# Side-chain substitutions in a minibinder against a putative pre-16S rRNA nuclease

The surface covered by the binder combined a stretch of loop and strand near the target's N-terminus, the face of a helix near its C-terminus, and the charged, polar loop preceding that helix. The target was a putative pre-16S rRNA nuclease from Candidatus Magasanikbacteria, and the binder was a 70-residue minibinder that met it mainly through β-strands.

Target sequence: MYPILGIDYGTARIGCAIADAATHIPLPHATIQVKTKEDAFARIVRMVSDERIATVVVGLPLGQEGKETPMSAKAHAFGEELKQKINANVVFEDERYTSRMGKEASNPKEQRTKGNADQRAAMFIVERFIGRL

Starting binder sequence: MRVLVVFLTDRGPDLFDVERPPSSLTADRMRVRYRGRDITVTPTRRVRAPDGRYVFVFRAPDAEIDELLA

A model of the two together, with the target as the first chain:
């Protein structure tokens, strides 16, 4: 079921991370700036093909007690529509209780935070999915 | 040389691009600035990313992280 593409869906930006078949470690892959819904879909479909993705994991930012939120509903609709456009398996991962990254101190040249927040959220989504396998 | 350091914890992933001397690639422990603290960690895995970069993976539950940050 590798490679696995993780999706942190948002209306303005979509974070992407991939766990490849060799390492199984999720790493940042891309952030998509959403210009139109159609463009965002086209970019994801192309990514799935180019990277030979076997499984796409879409995060669901559910509310307390697993209650659907407006954003989780949009993420779910996105994933369901994606199923119709690609030949990879599409699954969903509950994003409740995700921790925030702590405050990052000034970054010296010898160590830099890598991956923006959207990409790191996508990494987390993949890691949680892998941890349930 | 530049390497990647990945923390995979219950609090979520953190990824760093870190400058290291080549001799440190085989060291058992590494010093990393994490969440405002300098900590010494032992990677649970050492792997090569698809682009050839070395990746040092530290996977730990929250309790272990809290102890390191204490």
């Amino acid at each position: 079921m590798y490679p696995i593409l993780g999706i942190d869906y948002g209306t303005a930006r979509i974070g992407c991370a991939i766990a490849d078949a060799a390492t199984h470690i999720p790493l940042p892959h891309a952030t998509i700036q959403v210009k139109t819904k159609e463009d965002a879909f086209a970019r994801i479909v192309r990514m799935v093909s180019d990277e030979r993705i076997a499984t796409v994991v879409v995060g669901l930012p559910l509310g307390q007690e697993g209650k659907e939120t407006p954003m989780s509903a949009k993420a779910h609709a996105f994933g369901e529509e994606l199923k119709q456009k690609i030949n990879a398996n599409v699954v969903f991962e509950d994003e409740r209780y995700t921790s925030r990254m702590g405050k990052e101190a000034s970054n010296p040249k010898e160590q830099r935070t890598k991956g923006n927040a959207d990409q790191r959220a996508a990494m987390f989504i993949v890691e949680r999915f892998i941890g349930r396998l | 040389m530049r390497v990647l350091v990945v923390f995979l914890t219950d609090r979520g992933p953190d990824l760093f691009d870190v400058e290291r001397p080549p001799s440190s690639l085989t060291a058992d422990r590494m010093r990393v600035r994490y969440r405002g603290r300098d900590i010494t960690v032992t990677p649970t895995r050492r792997v090569r990313a698809p682009d050839g970069r070395y990746v040092f993976v530290f996977r730990a539950p929250d309790a272990e992280i809290d102890e390191l940050l204490a």

All structures, and all judgments of whether binding rose, fell or held, came from computation rather than measurement. Each design was made by substituting binder residues in the template, meaning the best design up to that point, and was compared with it.

## 1. L15->M

Binder L15, in the second strand, lay against target P28, K114 and M123 and shared a backbone hydrogen bond with K114. Binding-wise, the L15->M variant was predicted to be impaired. It could not be placed reliably on the target, so no contacts explained why a similarly hydrophobic side chain fared worse.

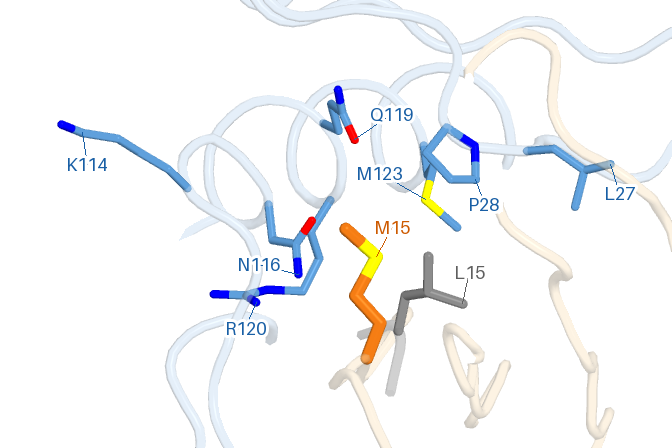
L15->M near target P28, K114 and M123, with the old side chain gray, the new one orange and target residues blue. In every panel, a dashed line is a polar contact in that particular model; the text goes by what most predictions agree on, which may be fewer bonds.

## 2. P13->Y/L15->D/V18->Y

In the binder's second strand, P13 rested on target M123 and F124, L15 on P28, K114 and M123, and V18 on Q111. When these substitutions were tried, modelled binding dropped. No dependable complex emerged. A carboxylate among nonpolar groups or the bulk of tyrosine may have been costly, but the effects could not be separated.

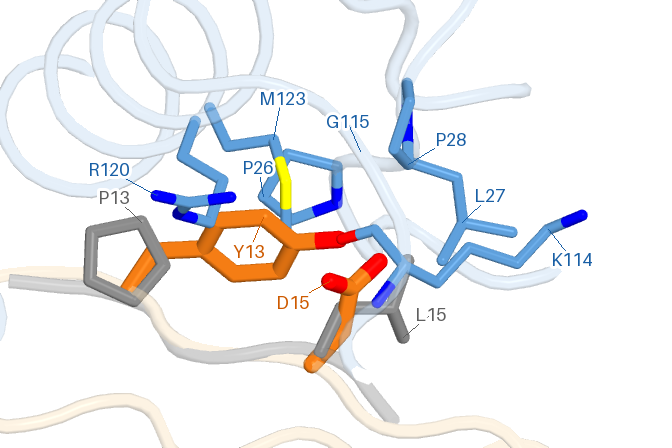
P13->Y and L15->D laid onto the template's pose, near target P28, K114 and M123.

## 3. D10->Q/R11->Q/F16->L

Binder loop residue D10 had no steady partner, R11 grazed target S99 and F124, and strand residue F16 lay along target Q111, R112 and T113. Predicted affinity after these substitutions was reduced. The binding mode became uncertain. Leucine might have covered the target loop less fully than an aromatic ring, although the removal of charges could also have mattered.

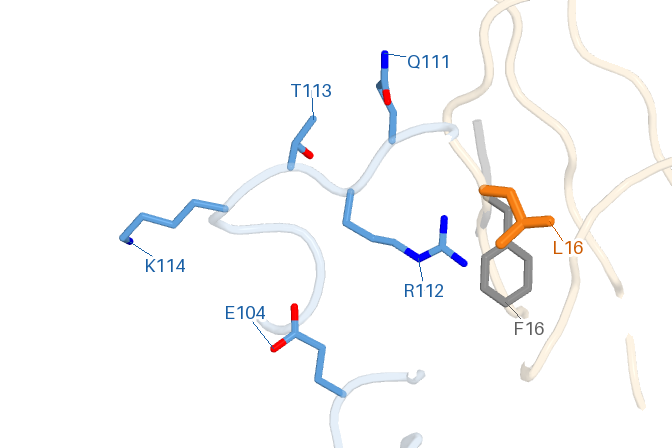
F16->L beside target Q111, R112 and T113.

## 4. P13->M

Binder P13 contacted M123 and F124 on the target helix. With P13->M introduced, the computed verdict was essentially no change, and the template was kept. Methionine also reached target P26 and E127, but the pose shifted. Binder L8 traded target E127 for I25, and binder L15 lost target P28, so gains and losses may have cancelled.

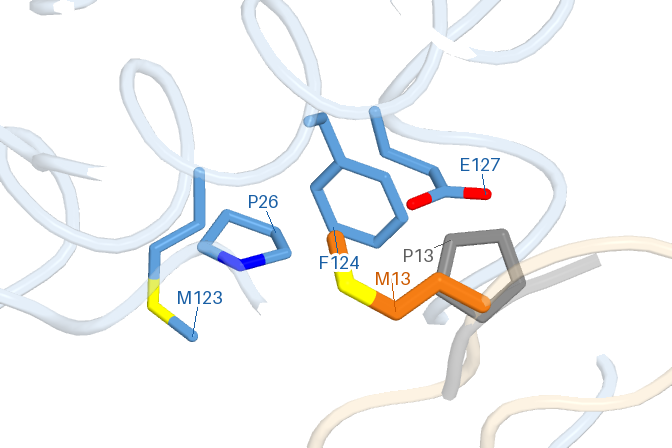
P13->M with the old binder laid onto the new pose, near target P26, M123, F124 and E127.

## 5. D17->R/E19->R/V32->A

Binder D17 and E19 formed backbone hydrogen bonds with target R112 and E110, respectively, and D17 also touched K114. Binder V32, in the third strand, only brushed target Q111. In binding terms, this variant was expected to be impaired. Its position on the target was unresolved. Added positive charge near target R112 and K114 was a plausible but untested cause.

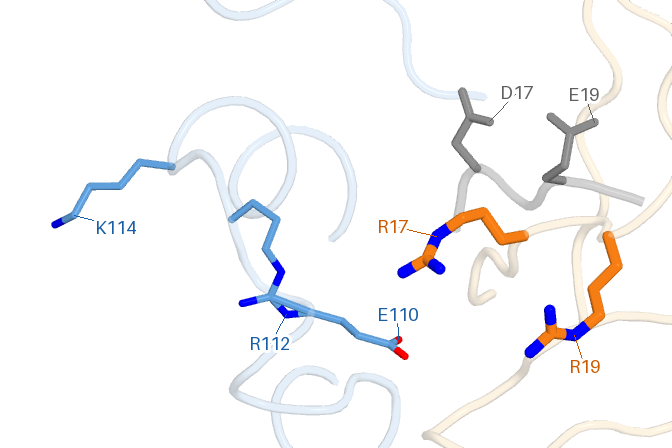
D17->R and E19->R near target E110, R112 and K114.

## 6. L8->A

Binder L8, in the first strand, leaned on target E127. On trying L8->A, binding fell according to the model. No trustworthy pose was found, and a methyl group was probably too short to reach the target helix.

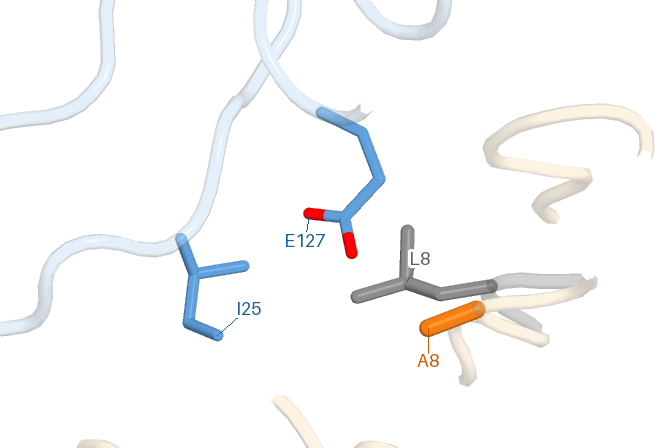
L8->A laid onto the template's pose, near target I25 and E127.

## 7. L8->F/P13->V/L15->M

Binder L8 touched target E127, P13 touched M123 and F124, and L15 touched P28, K114 and M123. Predicted affinity after these substitutions was greatly improved, and this design became the template.

In a shifted pose, binder F8 spanned target I25, P26, M123 and E127. Binder V13 and M15 kept their predecessors' partners, and M15 added a hydrogen bond to target T113 involving backbone. Binder D17 gained a salt bridge with target K114 but lost its backbone bond to R112. The ring plausibly filled a hydrophobic space between the two target segments, though no substitution could be credited alone. Notably, L15->M had been unfavorable by itself.

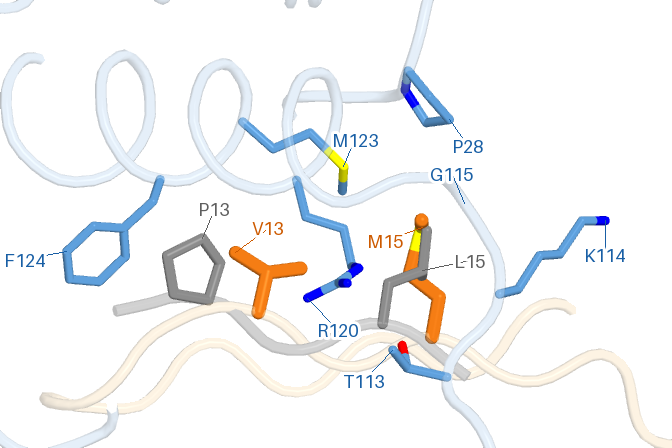
L15->M and P13->V near target P28, T113, K114, M123 and F124.

## 8. F8->V

Binder F8 bridged target I25 and P26 to M123 and E127. With F8->V in place, the computed verdict was severe impairment. The complex could no longer be modelled with confidence. Together with the earlier alanine, this suggested that position 8 needed size and reach as well as hydrophobicity.

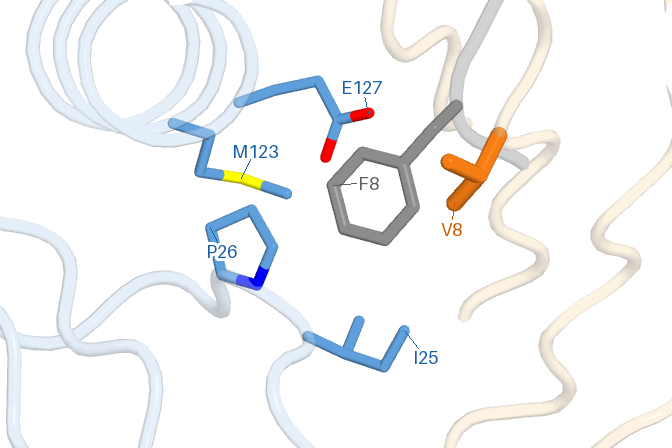
F8->V among target I25, P26, M123 and E127.

## 9. V13->W

Binder V13 sat against target M123 and F124. As for binding, the V13->W variant was predicted to be greatly impaired. No credible docking arrangement remained. Since proline, valine and flexible methionine had all been accommodated, the broad, rigid indole was probably too bulky for this helix face.

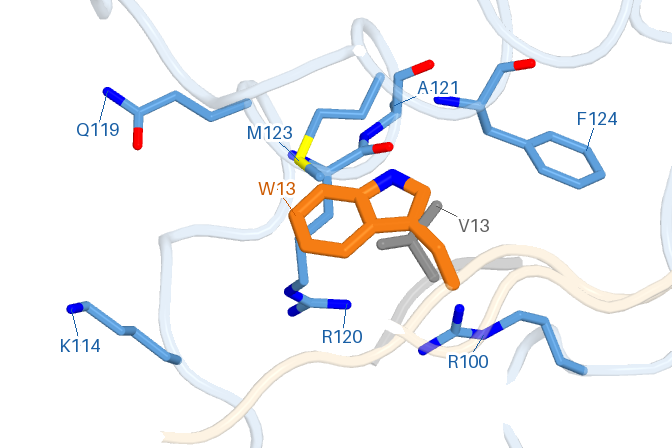
V13->W laid onto the template's pose, near target R120, M123 and F124.

## 10. G12->D/R53->H/V57->R

Binder G12 skimmed target F124. In the binder's sixth strand, R53 lay near the like charge of target K114, and V57 contacted target I25. When these substitutions were tested, modelled binding declined.

Binder D12 hydrogen-bonded to target S99, H53 had no stable contact, and R57 kept target I25 while forming a salt bridge with E127. However, binder D14, M15 and F16 lost their links to target T113. The new polar pairs, which must compete with water, evidently did not yield a net benefit, but the cause of the decline was unclear.

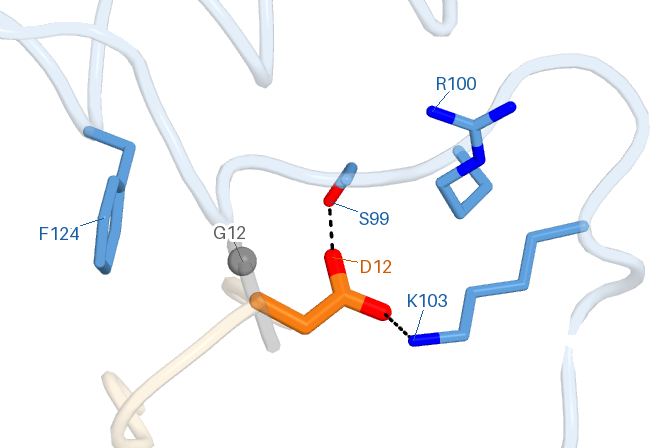
G12->D near target S99 and F124.

## 11. V13->T/D14->N/D17->A

Along the binder's second strand, V13 met target M123 and F124, D14 touched T113, and D17 formed a salt bridge with K114. Expected affinity after these substitutions was sharply reduced. The model gave no reliable placement. Threonine brought a hydroxyl to a hydrophobic site and alanine could not form the salt bridge; either might have contributed, as might the loss of charge at position 14.

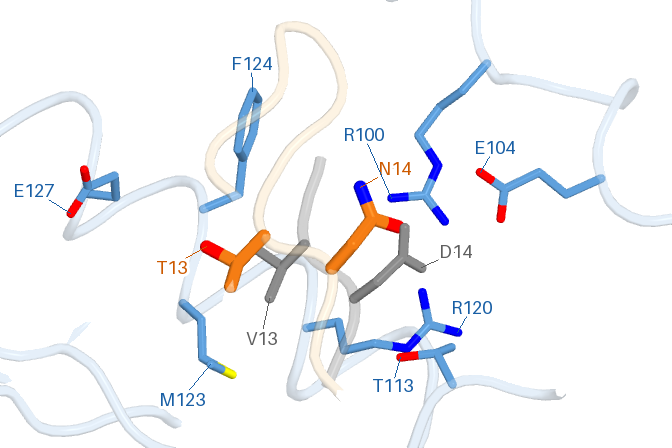
V13->T and D14->N laid onto the template's pose, near target T113, M123 and F124.

## 12. V6->I/M15->L/P50->A

Binder V6, in the first strand, scarcely reached target M123, M15 lay among P28, K114 and M123, and loop residue P50 rested on D20. Once these substitutions were introduced, the computed verdict was little change, and they were not retained.

Binder I6 engaged target M123 more fully, while A50 kept only a faint contact with D20. Binder L15 added target R120 but lacked the hydrogen bond to T113. Methionine therefore appeared dispensable at position 15, at least in this combination.

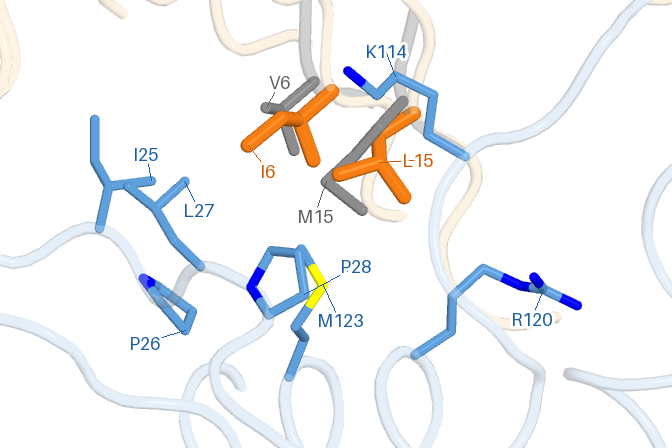
M15->L and V6->I near target P28, K114, R120 and M123.

## 13. L4->S

Binder L4, in the first strand, made only glancing contact with target L27 and K114. Binding-wise, the L4->S variant was predicted to be improved, and it became the template.

Serine itself hardly touched target K114, but the pose shifted. Binder D17 regained its backbone hydrogen bond with target R112, while binder D14, M15 and F16 lost their links to T113. The smaller side chain may have let the second strand settle more favorably against the target loop.

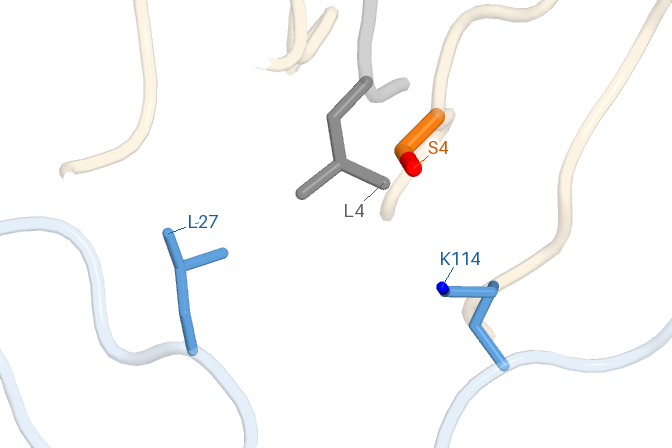
L4->S near target L27 and K114.

## 14. R11->D

In the current template, binder loop residue R11 lay against target M101. On trying R11->D, modelled binding held steady, and the template stood. Aspartate formed a salt bridge with target R100, but binder R35 now also lay near that arginine. This repulsion may have offset the attraction.

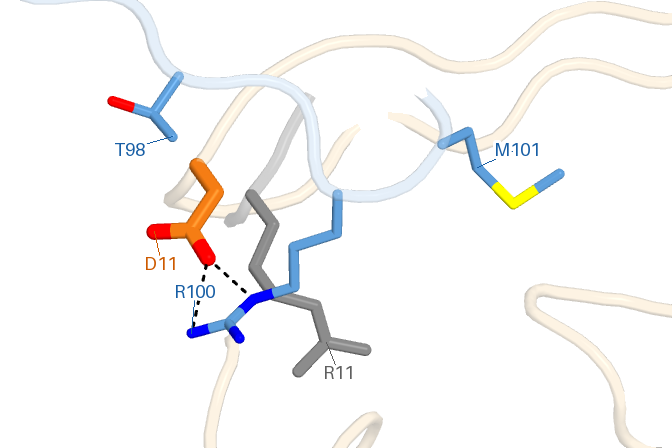
R11->D near target R100 and M101.

## 15. A60->K

Binder A60, in the sixth strand, had no persistent contact with the target. Predicted affinity after A60->K was improved, and the substitution was carried forward. Lysine found no steady partner either, so the contacts did not explain the gain.

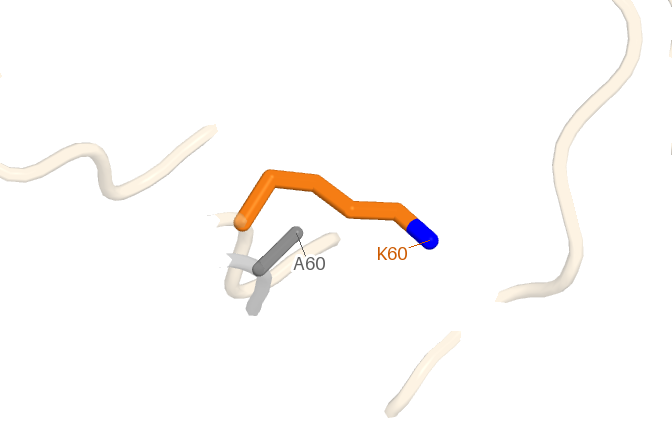
A60->K, with no target residue close enough to be drawn.

## 16. V47->H

Binder V47, in the fifth strand, nestled against target T23 and I25. With V47->H introduced, the computed verdict was a large impairment. No well-defined complex resulted. The larger, more polar imidazole probably fitted poorly where a compact aliphatic group had covered target I25.

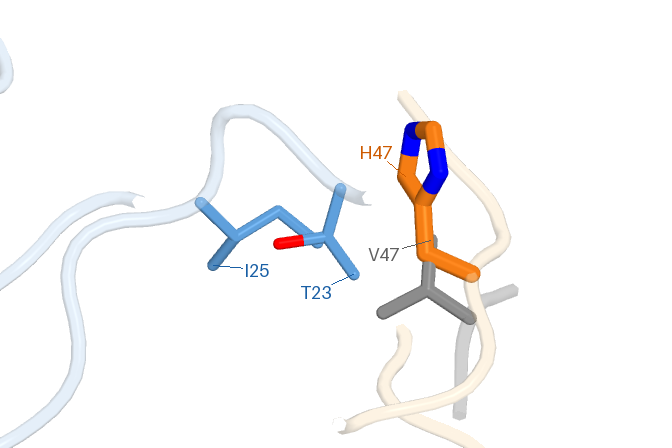
V47->H beside target T23 and I25.

## 17. D62->E

Binder D62, in the helix, made no lasting contact with the target. In binding terms, the D62->E variant was expected to be improved, and it became the template. Glutamate also stayed clear of the target. Its greater helix propensity might have helped the binder's fold, but the interface offered no explanation.

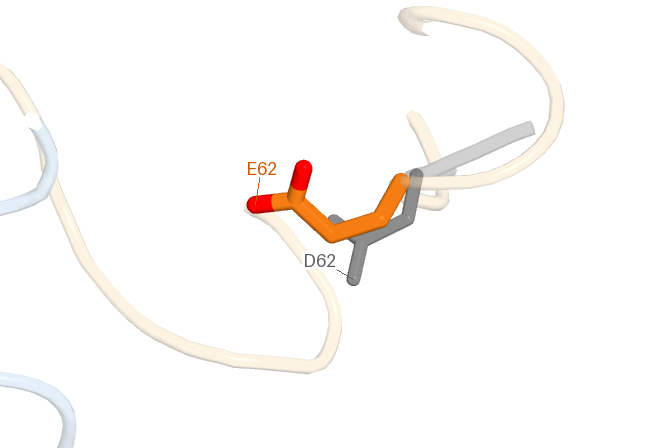
D62->E, with no target residue near enough to be shown.

## 18. P50->M

Binder loop residue P50 rested on target D20. When P50->M was tried, binding stayed about level in the model, and proline was kept. Methionine preserved the contact, and binder V18 gained one with target Q111. As the alanine-containing variant had also suggested, position 50 seemed permissive.

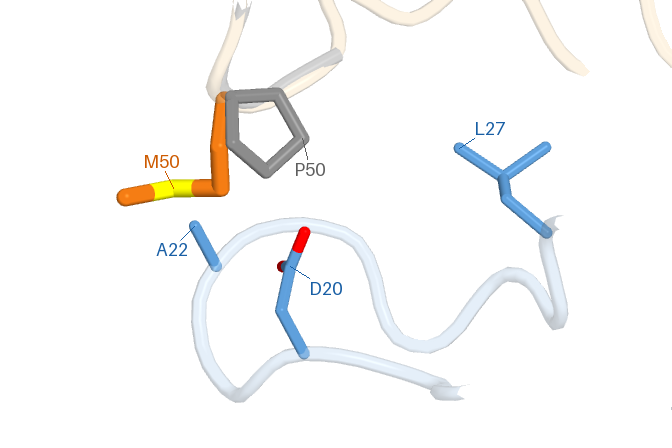
P50->M near target D20, A22 and L27.

## 19. P22->R

Binder P22 occupied a loop with no steady target contact. Predicted affinity after P22->R was about unchanged, and the template was retained. Arginine likewise found no partner, consistent with a position outside the interface.

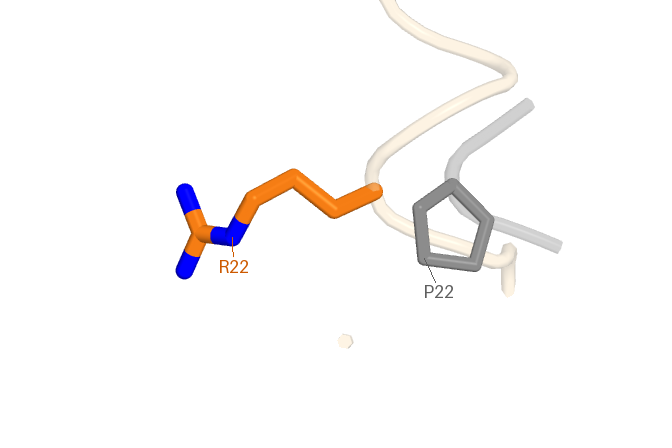
P22->R, with no target residue within drawing range.

## The final design and the target's preferences

The best design overall was design 17, which carried L4->S/L8->F/P13->V/L15->M/A60->K/D62->E. It had a confidently modelled interface and was predicted to bind far better than the starting design.

Final binder sequence: MRVSVVFFTDRGVDMFDVERPPSSLTADRMRVRYRGRDITVTPTRRVRAPDGRYVFVFRKPEAEIDELLA

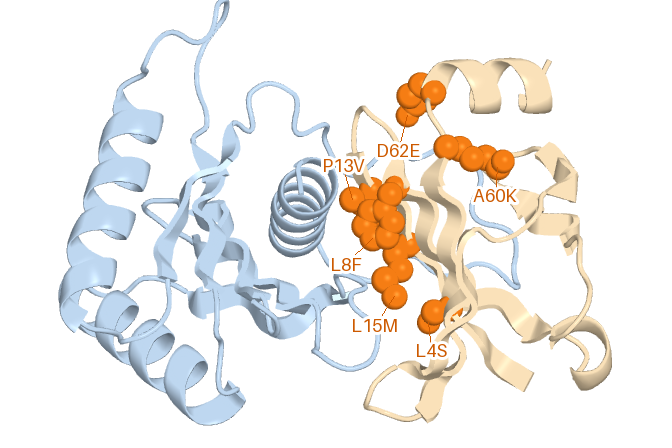
The final complex, with the target pale blue, the binder pale orange and side chains that differ from the start as orange spheres.

The predictions favored a hydrophobic center built from binder positions 8, 13 and 15. Position 8 called for a large side chain, with phenylalanine spanning target I25, P26, M123 and E127. Position 13 suited valine or another nonpolar residue of moderate bulk against target M123 and F124. Position 15 accepted methionine or leucine between target P28, K114 and M123, depending on its neighbors.

Around this center, the favored design paired the backbone of binder M15 and D17 with target K114 and R112, and placed acidic D17 by target K114 and basic R59 by target E127. Compact V47 and V57 on the binder covered target I25. Serine was preferred to leucine at binder position 4, whereas K60 and E62 helped without any evident contact.

The predictions argued against small side chains at binder position 8, tryptophan at 13 and histidine at 47. Less certainly, because the substitutions came in groups, they disfavored polar residues at 13 and 15 and loss of the acid at 17. New peripheral salt bridges were not enough to improve a design, and the models favored preserving the hydrophobic fit and backbone pairing first.